# A nanobody against a DUF2158 domain-containing protein

The target was a DUF2158 domain-containing protein from Bacteroidota. All structures and binding outcomes here were computed, and none was measured.

Target sequence: MQYKAGDKVQLISGGPEMTVKGVLGTDELTKMENFALRNSGGSDGDVYCQWFNGTKLEGGVFKPKMLKKLE

Starting nanobody: QVQLQESGGGLVQPGGSLRLSCAASGSFSSNTIDGWYRQAPGKQRELVAAIDSSGNRFYADSVKGRFTISRDNAKNTVYLQMNSLKPEDTAVYYCTAFLILTSRFYWGQGTQVTVSS

Residues are numbered sequentially along each chain, without an antibody numbering scheme.

The nanobody sat against a helical patch of the target. Its Ile33, Leu47, Ala50, Phe58 and Phe98 gathered around target Met32, Phe35 and Ala36, while its CDR3 loop made backbone hydrogen bonds to Tyr48 and Gln50 on a target strand. Each mutant was built on and compared with the reference, the best design so far, initially this one.

## 1. F98V

Phe98, in CDR3, rested against target Met32, Glu33 and Ala36. Replacing it with valine was computed to be unfavorable. The mutant had no reliable pose; valine was probably too short to cover this stretch of helix.

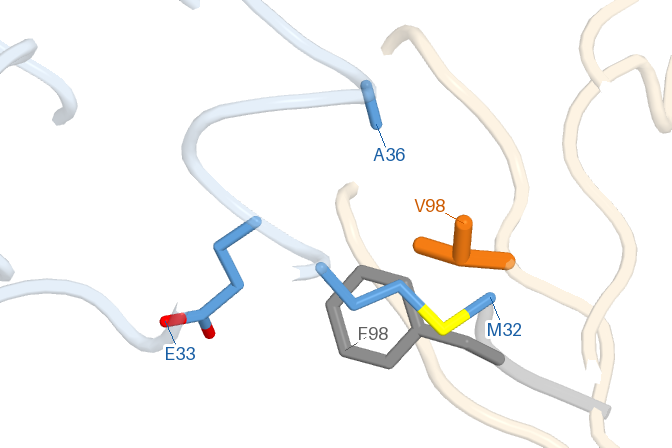
F98V beside target Met32, Glu33 and Ala36, with the old side chain gray, the new one orange and target residues blue. Here and below, any dashes link polar atoms that lie close in one sampled model; a bond that most other predictions lack is treated as absent in the text.

## 2. N56S, F98Y and L101S

Besides changing the Phe98 ring, this mutant shortened CDR2 Asn56, which touched target Phe35 and Asn39, and CDR3 Leu101, whose backbone bonded to target Tyr48. It came out behind in the prediction. Its placement was uncertain, and no single mutation could be blamed.

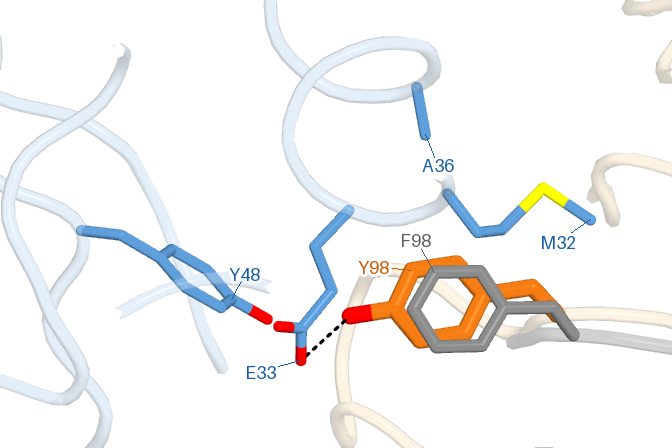
F98Y with target Met32, Glu33, Ala36 and Tyr48.

## 3. I33P

Ile33, in CDR1, lay against target Met32, Phe35 and Ala36. The calculation disfavored proline here and gave no dependable pose. Proline lacks a backbone NH and restricts the chain, so it may have distorted this part of the nanobody.

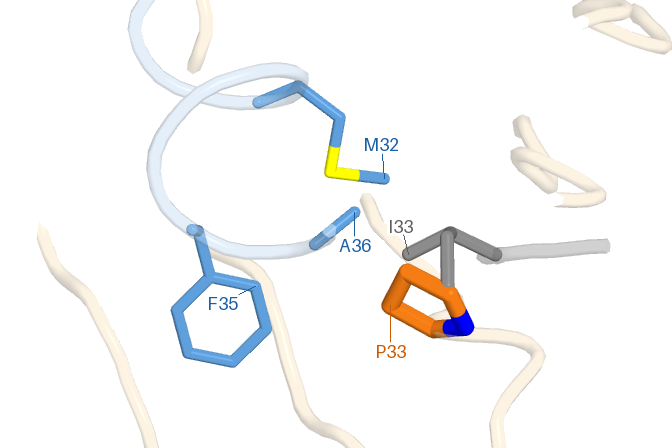
I33P near target Met32, Phe35 and Ala36.

## 4. D52E

CDR2 Asp52, which contacted target Phe35, was lengthened to glutamate. The change was computed to be unfavorable. No clear binding mode emerged, but a longer charged side chain plausibly fitted poorly beside the aromatic ring.

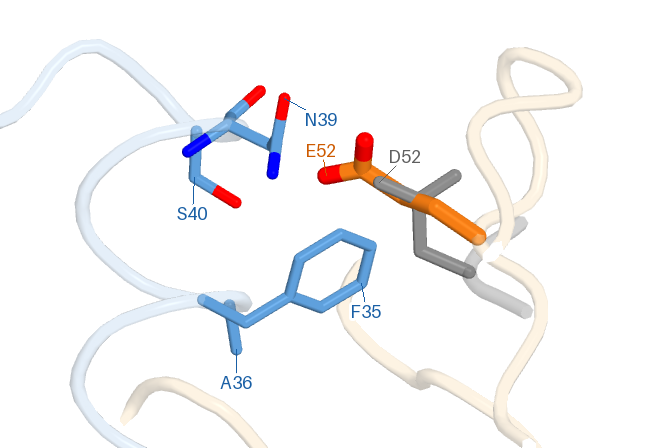
D52E with target Phe35, Ala36, Asn39 and Ser40.

## 5. F98Y

This time the only change was a hydroxyl on the ring facing target Met32, Glu33 and Ala36. The mutant came out behind in the prediction, without a settled pose. The hydroxyl may have lacked room or a partner, and could by itself have accounted for mutant 2.

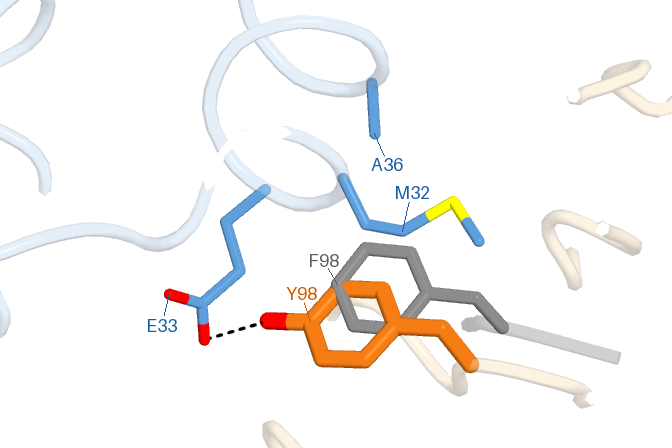
F98Y beside target Met32, Glu33 and Ala36.

## 6. I33L, F98Q and S103R

Ile33 and Phe98, both on the target helix, were changed along with CDR3 Ser103, which touched target Lys21 and hydrogen-bonded to target Glu33. The calculation strongly disfavored the combination and could not place it reliably. Losing the aromatic ring and bringing arginine near a lysine were both possible causes.

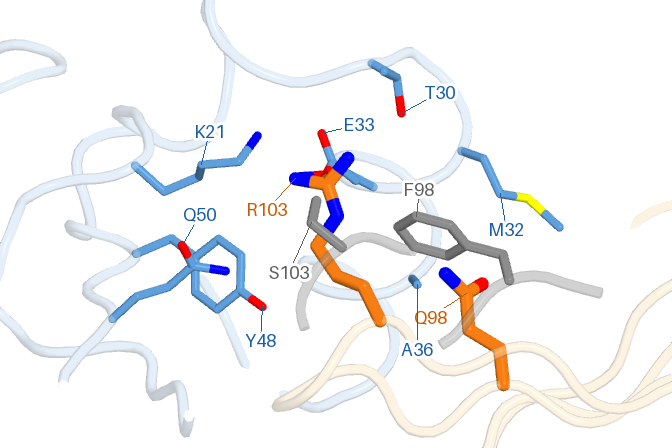
S103R and F98Q among target Lys21, Thr30, Met32, Glu33, Ala36, Tyr48 and Gln50.

## 7. T96S

Thr96, at the base of CDR3, only grazed target Met32. Removing its methyl group was computed to be unfavorable. The pose was uncertain, and so slight a contact did not readily explain the loss.

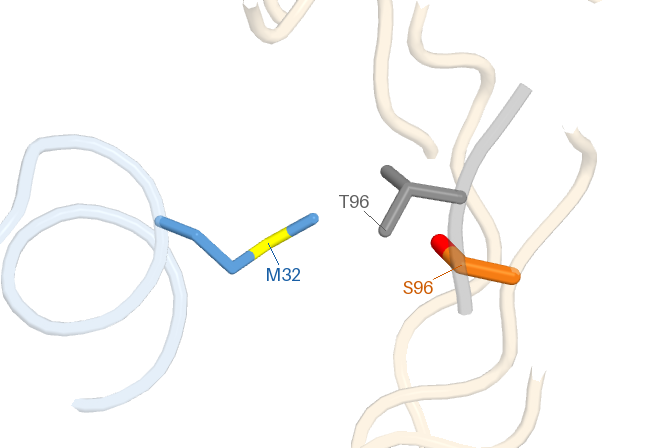
T96S next to target Met32.

## 8. I33E

Glutamate replaced the isoleucine facing target Met32, Phe35 and Ala36. This mutant came out behind in the prediction and had no trustworthy pose. Burying a carboxylate among nonpolar groups was probably costly.

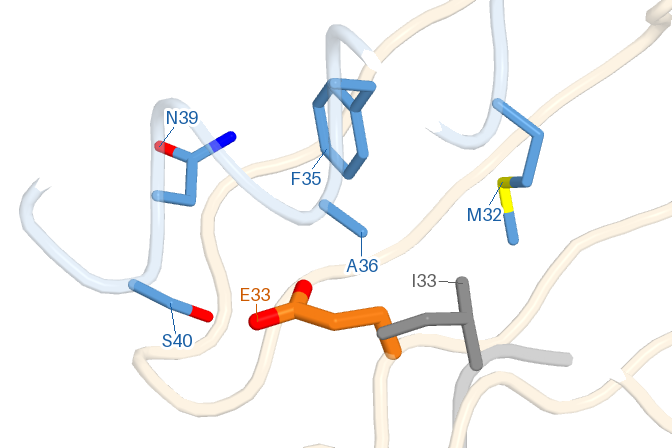
I33E with target Met32, Phe35, Ala36, Asn39 and Ser40.

## 9. T96K

Lysine took the place of Thr96, at the edge of target Met32. The result was computed to be highly unfavorable. Although no pose was convincing, a long, charged side chain likely had neither space nor solvent there.

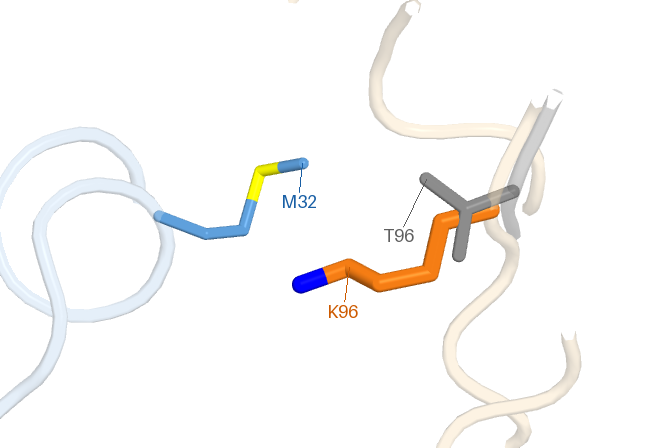
T96K near target Met32, with the mutant laid onto the reference pose.

## 10. N56S, F98R and S103K

Asn56, beside target Phe35 and Asn39, was shortened, and positive charges replaced Phe98 on the helix and Ser103 near target Lys21. The mutant came out far behind in the prediction, with its position unresolved. Like mutant 6, it sacrificed the ring and enlarged residue 103, either of which might have been responsible.

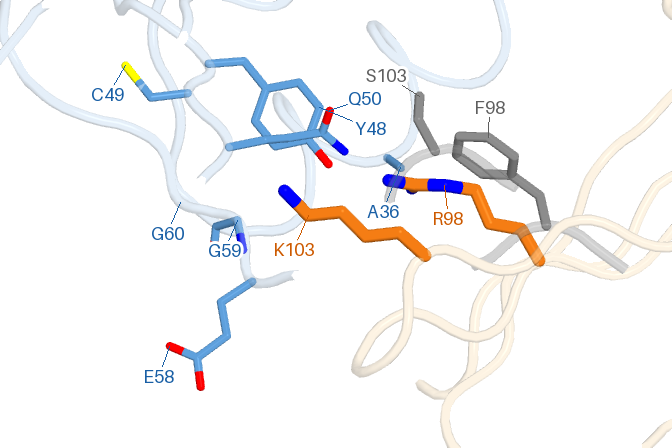
F98R and S103K, laid onto the reference pose, with target Ala36, Tyr48, Cys49, Gln50, Glu58, Gly59 and Gly60.

## 11. D52T, L101S and F105N

Asp52 touched target Phe35, the Leu101 backbone bonded to target Tyr48, and CDR3 Phe105 lay on target Met32. Replacing all three was favored by the calculation, and this mutant became the reference.

Thr52 contacted target Phe35 and Asn39, while nanobody Asn56 left that ring and gained a hydrogen bond to Asn39. Ser101 paired backbone to backbone with target Gly59, and Asn105 made no persistent contact. Removing a charge beside the ring may have helped, but the mutations were not tested separately.

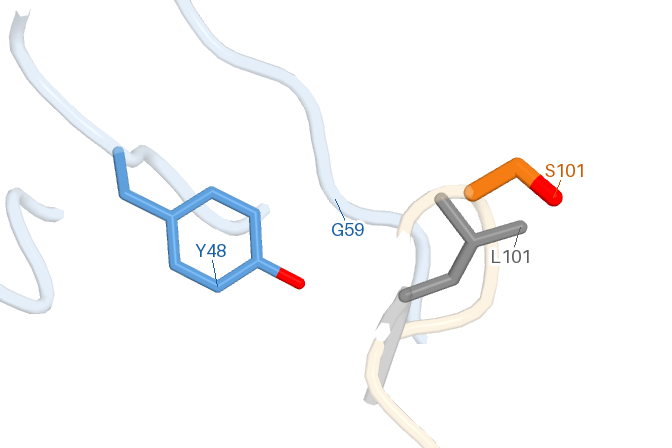
L101S with target Tyr48 and Gly59.

## 12. A50M

CDR2 Ala50, nestled against target Met32 and Phe35, became methionine. The calculation strongly disfavored it and produced no credible pose. The larger side chain probably took up space those target residues needed.

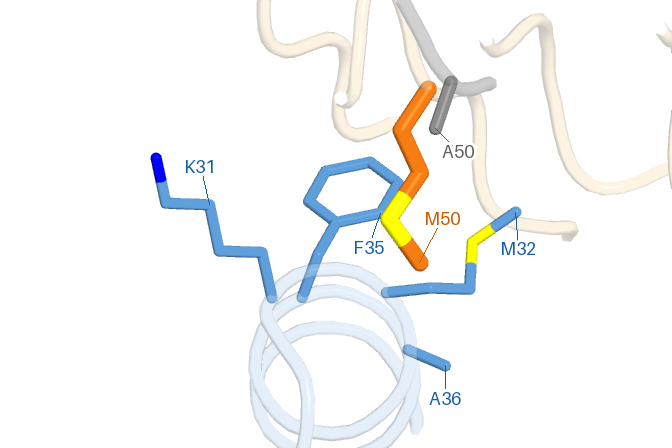
A50M, laid onto the reference pose, near target Lys31, Met32, Phe35 and Ala36.

## 13. I33T

Threonine replaced Ile33 against target Met32, Phe35 and Ala36. This mutant came out far ahead in the prediction and became the reference.

Thr33 kept the same partners. Target Met32 lost contact with nanobody Ala50 but gained Tyr37 and Thr96, and Ser103 reached target Leu57. Threonine is smaller than isoleucine yet keeps the β-branch that proline, leucine and glutamate lack, so it may have let the helix settle better without disturbing the nanobody backbone.

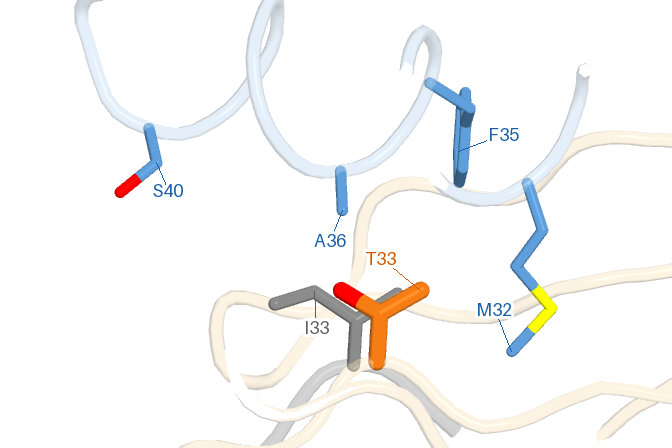
I33T beside target Met32, Phe35, Ala36 and Ser40.

## 14. R57I, S101L and S103E

CDR2 Arg57 just brushed target Phe35, and Ser101 bonded to the target Gly59 backbone. Ser103 now hydrogen-bonded to target Lys21 and Gln50 and touched Tyr48 and Leu57. Changing all three was computed to be highly unfavorable.

Ile57 remained peripheral, and Leu101 kept the backbone bond. Glu103 formed a salt bridge with target Lys21 but approached the like-charged target Glu33, while nanobody Ile100 lost its packing against target Tyr48. Repulsion and crowding may have outweighed the salt bridge, though Glu103 was not tested alone.

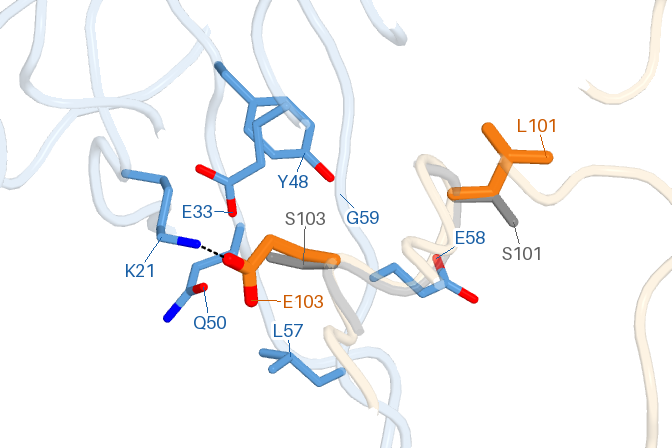
S103E and S101L with target Lys21, Glu33, Tyr48, Gln50, Leu57, Glu58 and Gly59.

## 15. F98W

Phe98, by now against target Glu33, Ala36 and Tyr48, was enlarged to tryptophan. The calculation disfavored the mutation.

Trp98 added target Leu37 to these partners, and Ser103 packed against target Gln50. However, Ile100 and Ser103 lost their packing on target Tyr48 and Leu57, respectively, and a hydrogen bond the reference made from Asn105 to target Glu33 disappeared. The larger ring apparently displaced its CDR3 neighbors.

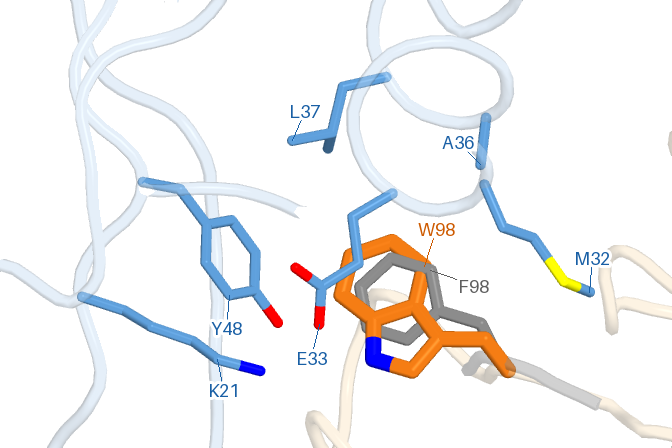
F98W among target Lys21, Met32, Glu33, Ala36, Leu37 and Tyr48.

## 16. S103G

This mutation removed the side chain that bonded to target Lys21 and Gln50 and touched Tyr48 and Leu57. It was computed to be favorable and was kept.

The Gly103 backbone hydrogen-bonded to target Lys21 and Tyr48. Thr102 gained a backbone bond to target Gln50, and Arg104 reached target Leu57, although Phe98 and Ile100 no longer packed on target Tyr48. Glycine probably let the loop lie closer to the strands, consistent with the predicted losses in every mutant that enlarged this position.

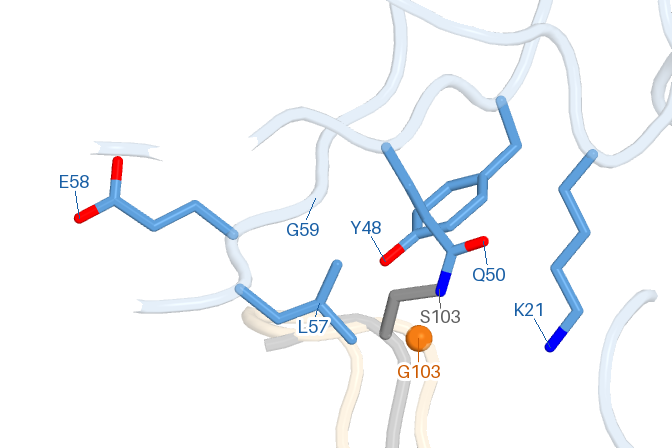
S103G with target Lys21, Tyr48, Gln50, Leu57, Glu58 and Gly59.

## What the target wants from a binder

Mutant 16 was the best design, carrying I33T, D52T, L101S, S103G and F105N. It came out far ahead of the start in the prediction, with a confidently modelled interface.

Final nanobody: QVQLQESGGGLVQPGGSLRLSCAASGSFSSNTTDGWYRQAPGKQRELVAAITSSGNRFYADSVKGRFTISRDNAKNTVYLQMNSLKPEDTAVYYCTAFLISTGRNYWGQGTQVTVSS

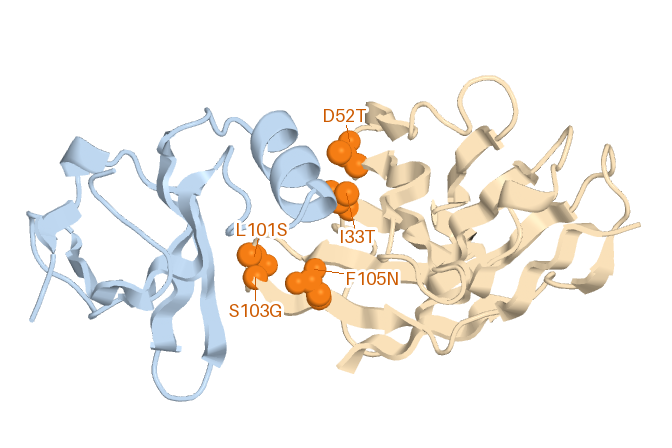
The final complex, with the target pale blue, the nanobody pale orange and side chains that differ from the start as orange spheres.

On the target helix, the predictions favored a close, uncharged fit around Met32, Phe35 and Ala36. That meant threonine at nanobody positions 33 and 96, alanine at 50 and phenylalanine at 98, supported by Tyr37, Leu47 and Phe58. Nanobody Thr52 and Asn56 met target Asn39, though the evidence for Thr52 came only from a combined mutant.

Along the target strands, the predictions favored backbone hydrogen bonds from nanobody residues 100 to 103 to target Lys21, Tyr48, Gln50 and Gly59, with glycine at 103. They disfavored bulk at 50, introduced charges at 33 and 96, proline at 33, every tested replacement of Phe98, and combinations that put a long, charged side chain at 103.